# Nanobody variants against a rubrerythrin domain

The target is a rubrerythrin diiron-binding domain-containing protein from Nitrososphaerota.

Target sequence: MTETATTKQSGLLEDSTFNIISQLEKKADFLYSSVEKYMRDAEKDNKPELAKLWSTIKEDEQKHLQMLREELVREAKQDILK

Starting nanobody: QVQLVETGGGLVQPGGSLRLSCTASGFPFNLYVMWWVRQAPGKGLEWLSLILWDGYITSYADSVKGRFTISRDNAKNTLYLQMNSLQPDDTAVYFCARLNHNGGGRSRPGYYHWGQGTQVTVSS

This is the structural model for those sequences.
Amino acid sequence: MTETATTKQSGLLEDSTFNIISQLEKKADFLYSSVEKYMRDAEKDNKPELAKLWSTIKEDEQKHLQMLREELVREAKQDILK
Amino acid sequence: QVQLVETGGGLVQPGGSLRLSCTASGFPFNLYVMWWVRQAPGKGLEWLSLILWDGYITSYADSVKGRFTISRDNAKNTLYLQMNSLQPDDTAVYFCARLNHNGGGRSRPGYYHWGQGTQVTVSS
Repeated sequence: MTETATTKQSGLLEDSTFNIISQLEKKADFLYSSVEKYMRDAEKDNKPELAKLWSTIKEDEQKHLQMLREELVREAKQDILK
Repeated sequence: QVQLVETGGGLVQPGGSLRLSCTASGFPFNLYVMWWVRQAPGKGLEWLSLILWDGYITSYADSVKGRFTISRDNAKNTLYLQMNSLQPDDTAVYFCARLNHNGGGRSRPGYYHWGQGTQVTVSS
């Protein structure tokens, strides 16, 4: 919506914190909005190995999401909300 | 069309309470980390609290811990901040915020979305 040219530089998140949150949100979108549809599409198209591939990717992305979530919690307690 | 609209500010006496609301539209609210931020007159931004999309993970700045509570109602696309035990130092414009991912991992002004803010004034 509104970007402000007056945003103070000291008030911006560090790039590394921004990256954690950005990847968290992208992975959540994939996991909660897309991957189940992709598996159903593969099944409808008689591609069971592709459906299995998506299931494997889903599991790996769930692990990555948890790792990034834990890092966000750690940073929130130590650095970004002081 | 990402829109964040903060409401619920006002004038309150020291020790008082207010509940702020942030109504979100134009994005899948339930998939975003949401934040409350404030800016006191002449000061920089202070990031107060975050809440993960599931509502169970929250964090607070030391300045507001124990007094403020962040929450969300994903069915209503609304973020809340309950503010208790308000003090004059809490006087500020309060904003809700989310990140904008289009910048490919760079923290720049164009890579944040925030509303217009709502004024909270704590004064005798």

All structures and binding outcomes here are computed predictions, untested by experiment.

## Variant 1: L52Q/H101F

Is the binder mutation pair L52Q/H101F predicted to benefit target engagement?

Result: No, it is detrimental. Binder L52 originally rests against target R69, while binder H101 contacts target S22, E25 and K26 and hydrogen-bonds to E25. The variant has no reliable pose. Phenylalanine cannot form that bond, but either mutation could be responsible.

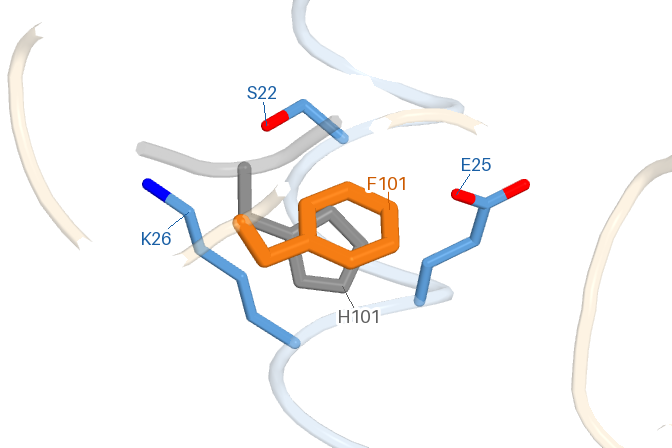
H101F beside target S22, E25 and K26, with the old side chain gray, the new one orange and target residues blue. Only one of the repeated predictions is pictured each time, with dashes for its possible hydrogen bonds; the text goes by what most predictions agree on, which may be fewer bonds.

## Variant 2: G105Y/R108L

How does predicted affinity change with G105Y/R108L?

Result: It holds steady. Binder G105 only grazes target F18 and N19, and binder R108 has no lasting contact. Neither replacement settles onto the target, and the start remains the running best.

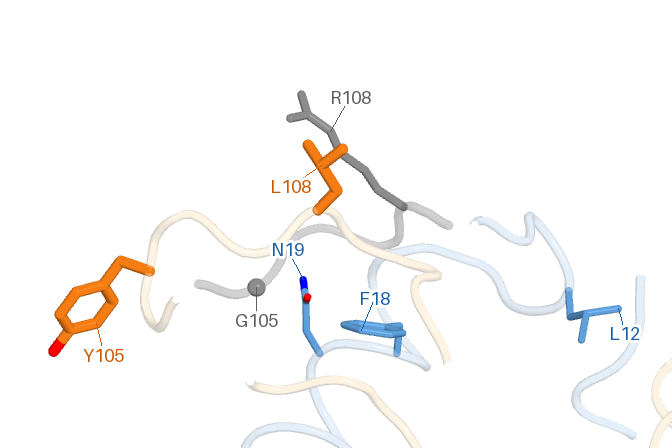
G105Y/R108L with target L12, F18 and N19.

## Variant 3: V33Y/R106F

Is V33Y/R106F a predicted downgrade from the running best?

Result: Yes, a downgrade. Binder V33 sits against target I21, its backbone hydrogen-bonded to target E25, whereas binder R106 merely brushes target D15 and F18. The variant cannot be placed confidently. Tyrosine may crowd valine's site, though its effect is not isolated.

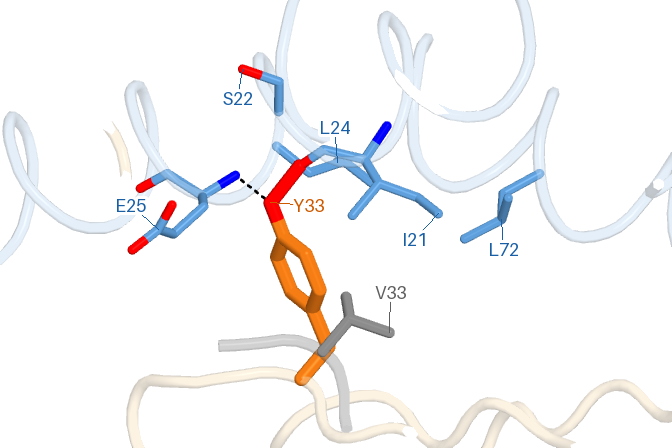
V33Y among target I21, L24 and E25.

## Variant 4: L52K/R106N

Up, down or flat: where does L52K/R106N send predicted binding?

Result: Down. No dependable pose emerges. Lysine would put a positive charge where binder L52 meets target R69, so repulsion is plausible, although R106N may contribute.

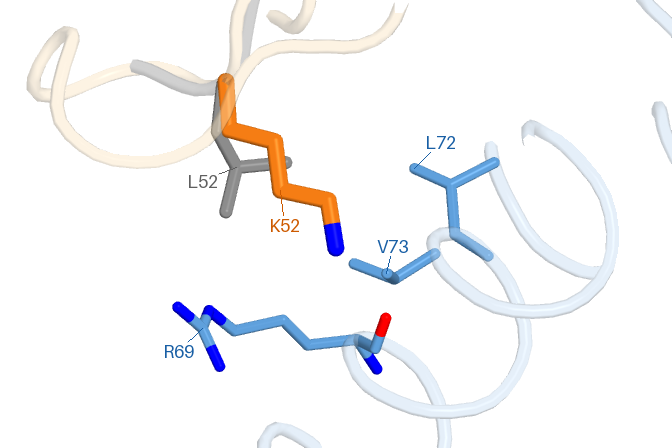
L52K laid onto the earlier design's pose, near target R69, L72 and V73.

## Variant 5: S107Y

Is it true that S107Y leaves modelled binding unaffected?

Result: Yes, essentially. The pose shifts, and binder residue 107 trades target F18 for G11, while binder R106 settles against target D15 and F18. These exchanges may cancel out.

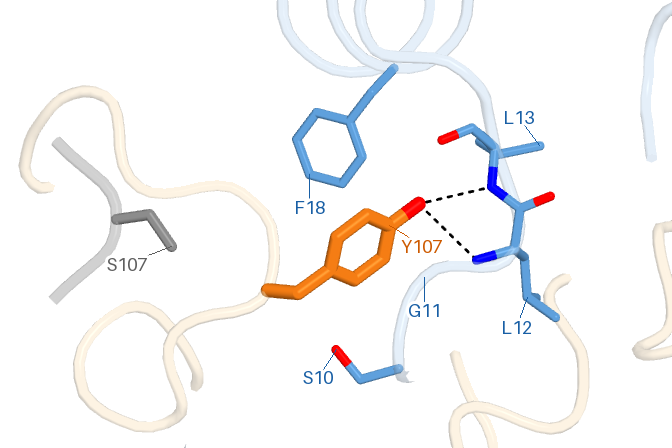
S107Y near target G11 and F18, with the old binder laid onto the new pose.

## Variant 6: G105F/R106Y

Can G105F/R106Y be regarded as beneficial for predicted engagement?

Result: No, it is inconsequential. Neither new CDR3 ring finds a steady partner. In a shifted pose, binder S59 gains a hydrogen bond to the backbone of target L81, and binder Y112 leaves target F18.

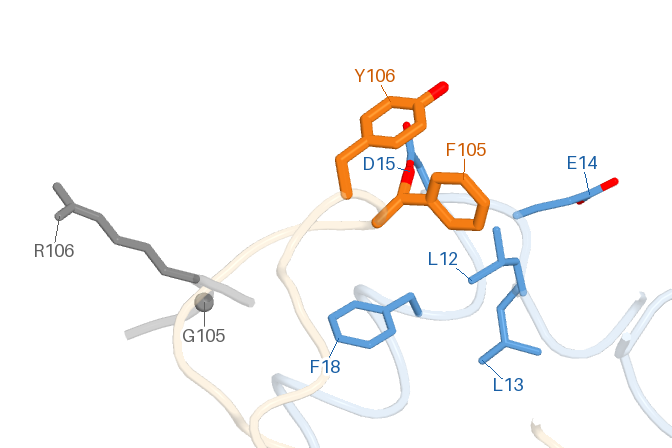
G105F/R106Y near target D15 and F18, with the old binder laid onto the new pose.

## Variant 7: H113M

What happens to predicted affinity with H113M?

Result: It stays level. In CDR3, methionine reaches target A5 where histidine had no stable contact, and binder L31 picks up target A28. These additions apparently count for little.

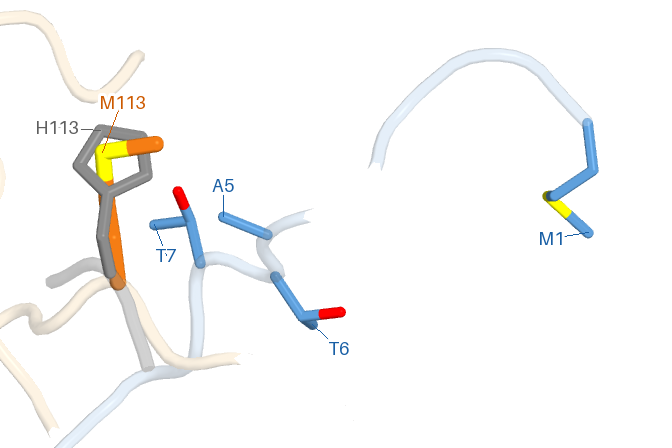
H113M with target M1, A5, T6 and T7.

## Variant 8: V33D

Should V33D be considered a downgrade in predicted binding?

Result: Yes, and no trustworthy pose is found. Aspartate puts a charge where binder V33 touches hydrophobic target I21, and burying it is probably costly. The start is still the running best.

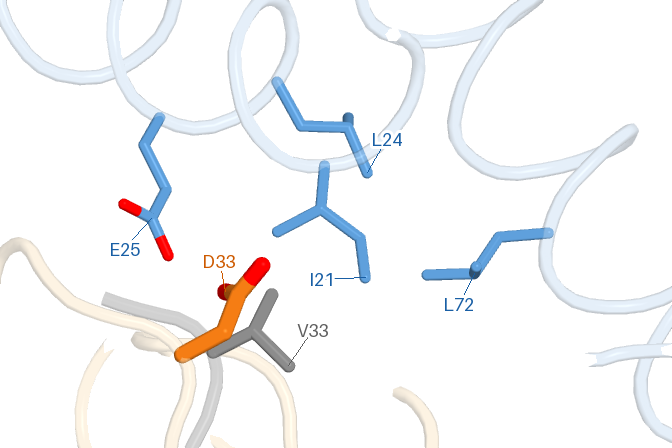
V33D among target I21, L24, E25 and L72.

## Variant 9: I57V/Y112F

Does I57V/Y112F leave computed binding up, down or flat?

Result: Up, by a large margin. As the pose shifts, the smaller V57 in binder CDR2 touches target L72 as well as V73. Binder residue 112, now lacking its hydroxyl, moves from target F18 to L12. Better hydrophobic fit may explain the gain, but neither mutation is isolated. Both are carried forward.

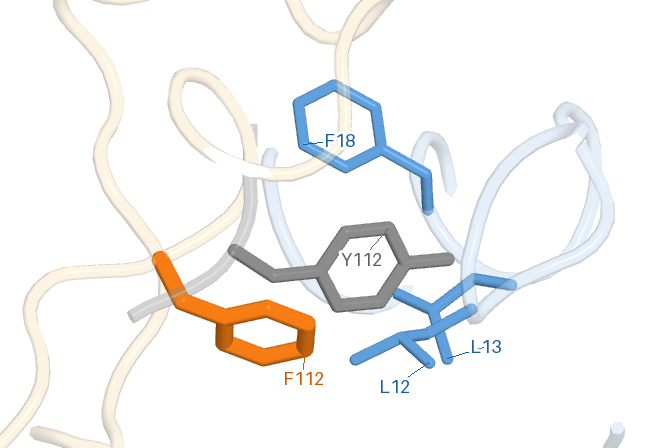
Y112F with target L12, L13 and F18.

## Variant 10: L31I

Would L31I leave predicted binding unchanged?

Result: No, it rises. In binder CDR1, leucine touches only target Y32; isoleucine, in an adjusted pose, also reaches target A28 and D29. Branching nearer the backbone seems to suit this helix surface. L31I joins the running best.

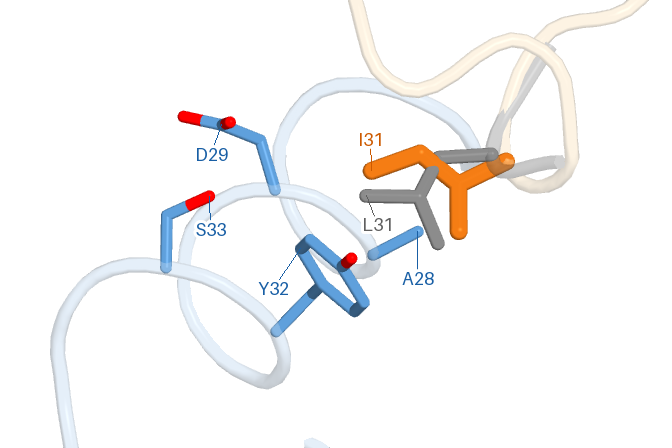
L31I beside target A28, D29 and Y32.

## Variant 11: H101W

Is H101W expected to benefit target engagement?

Result: No, it is detrimental and is not kept. Tryptophan retains the hydrogen bond to target E25 and contact with K26, but exchanges target S22 for D29. Binder F112 gains target L12, while binder S59 loses its packing against target L81. The larger ring may force the accompanying shift in pose.

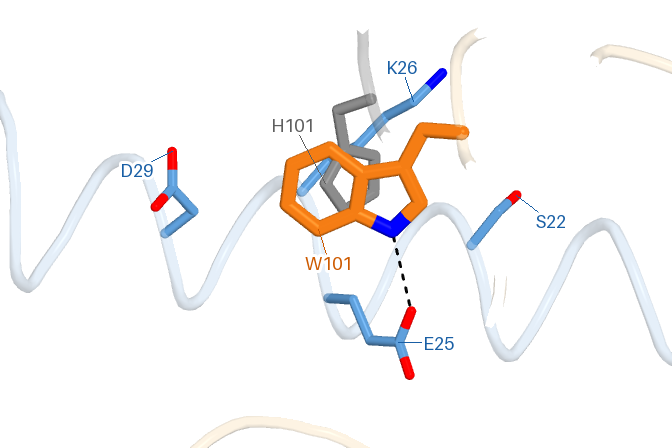
H101W with target S22, E25, K26 and D29.

## Variant 12: P28Y/W53V

How does predicted affinity respond to P28Y/W53V?

Result: It falls sharply. Binder W53 in CDR2 covers target L24, A28 and L65, and valine holds none of them. Binder Y28 reaches target Y32, which proline did not, but the pose moves and binder L52 and Y56 lose target R69 and V73, respectively. Removing the broad ring is the likelier cause, though unproven.

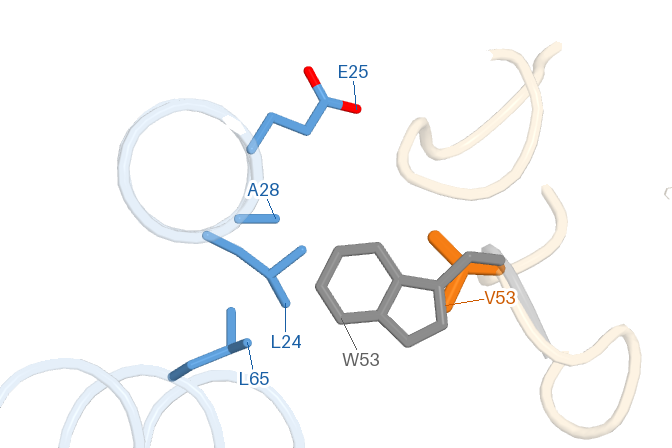
W53V with target L24, A28 and L65.

## Variant 13: R108K/Y111R

Does R108K/Y111R count as a predicted downgrade?

Result: No, an upgrade. Binder R108 only skims target Q9, but K108 forms a salt bridge with target D15, hydrogen-bonds to the target L13 backbone and lies against target F18. Binder residue 111 gives up F18 and has no steady partner, perhaps making room for the lysine. Both mutations enter the running best.

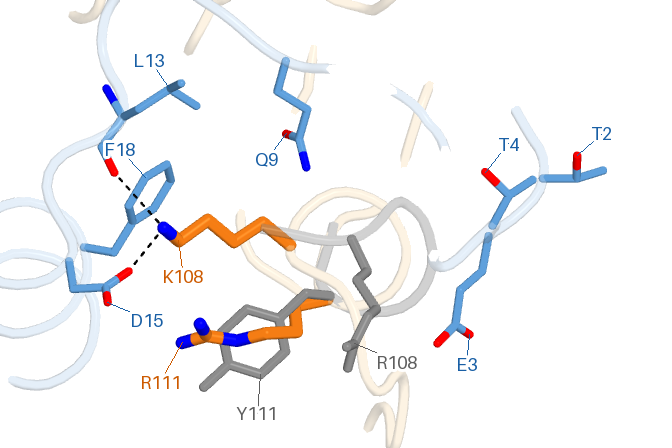
R108K/Y111R with target Q9, L13, D15 and F18.

## Variant 14: W35M/H101L

Up, down or flat: how does W35M/H101L affect modelled binding?

Result: Down, steeply. Binder residue 35 swaps target F18 and I21 for L13, and binder L101 lacks histidine's contact with target S22 and hydrogen bond to E25. In the altered pose, binder L45 also loses backbone hydrogen bonds to target K8 and S10. Either mutation could drive the decline.

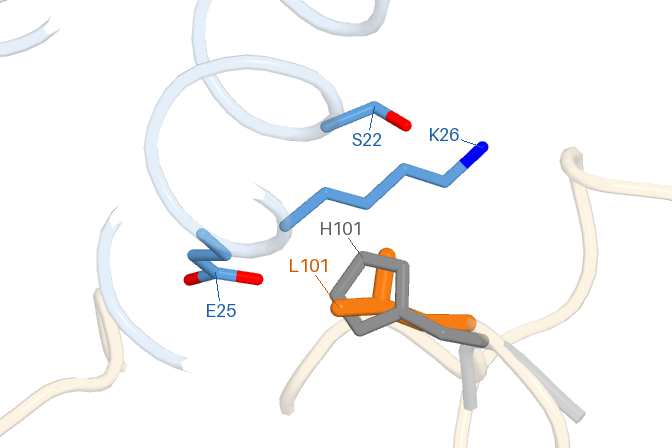
H101L beside target S22, E25 and K26.

## Variant 15: L99F/K108R

Is it true that L99F/K108R leaves predicted binding unaffected?

Result: Yes, essentially, so the running best stands. Binder residue 99 moves from target I21, S22 and E25 to F18, which binder W35 releases. Binder R108 keeps lysine's bonds to target L13 and D15, suggesting that either positive side chain can serve in this background.

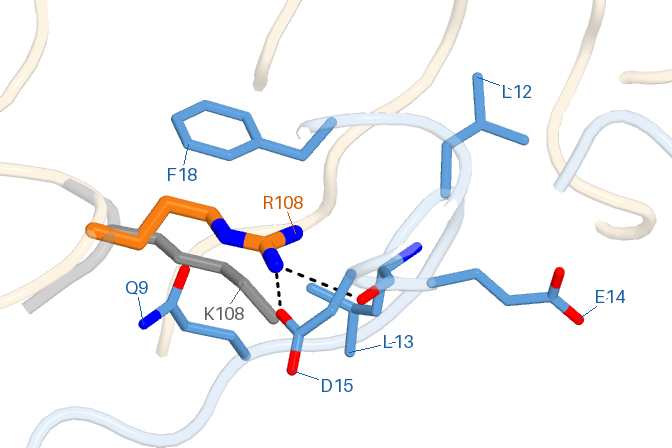
K108R with target L13, D15 and F18.

## Variant 16: L50W/S59L

Is L50W/S59L expected to be a downgrade from the running best?

Result: Yes, a large one. Binder residue 50 leaves target L12 for I21, L72 and L81, while binder L59 cannot make serine's hydrogen bond to the target L81 backbone. The pose changes, and binder L45 loses its backbone bonds to target K8 and S10. Extra bulk in CDR2 may displace the framework.

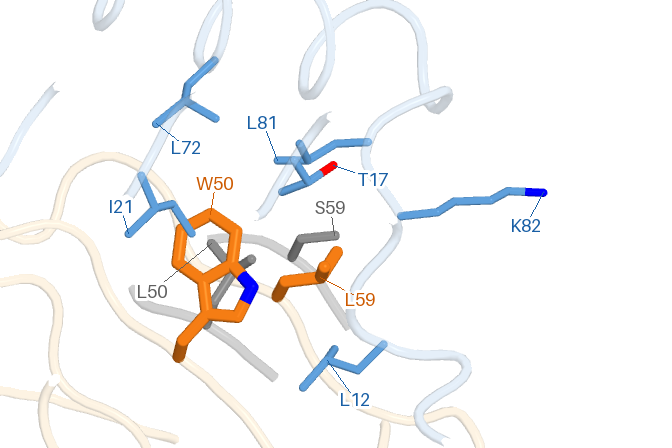
L50W/S59L with target L12, I21, L72, L81 and K82.

## The overall best design

Variant 13 is the best, carrying L31I/I57V/R108K/Y111R/Y112F. Its interface is confidently modelled, and its predicted binding is far better than the start's.

Final sequence: QVQLVETGGGLVQPGGSLRLSCTASGFPFNIYVMWWVRQAPGKGLEWLSLILWDGYVTSYADSVKGRFTISRDNAKNTLYLQMNSLQPDDTAVYFCARLNHNGGGRSKPGRFHWGQGTQVTVSS

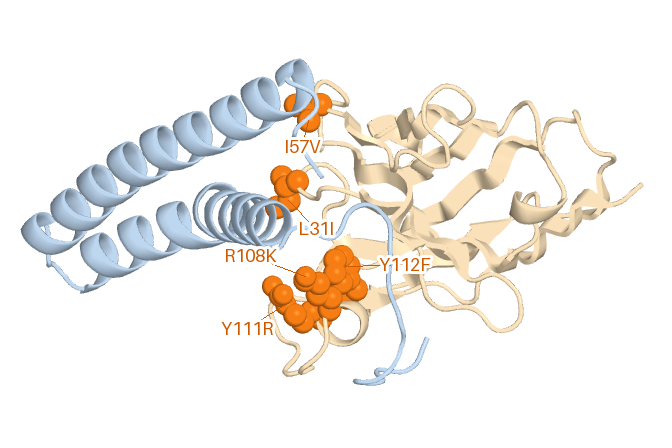
The final complex, target pale blue and binder pale orange, with side chains that differ from the start as orange spheres.

## What does this target want from a binder?

Along the target helices, the predictions favor compact hydrophobic side chains at binder I31, V33 and V57, with leucine at 52. They also favor keeping the broad rings of binder W35, on target F18 and I21, and binder W53, on target L24, A28 and L65.

The favored polar contacts link binder H101 to target E25, a positive binder residue 108 to target D15, and binder S59 to the target L81 backbone. Binder F112 adds packing on target F18, while framework L45 and W47 make backbone hydrogen bonds with the target's N-terminal loop.

The predictions disfavor aspartate at binder position 33 and tryptophan at 101. Paired mutations argue, less directly, against shrinking W35 or W53, enlarging V33, L50 or S59, making L52 polar, or making H101 nonpolar. Aromatic side chains at binder positions 105 to 107 bring no predicted gain.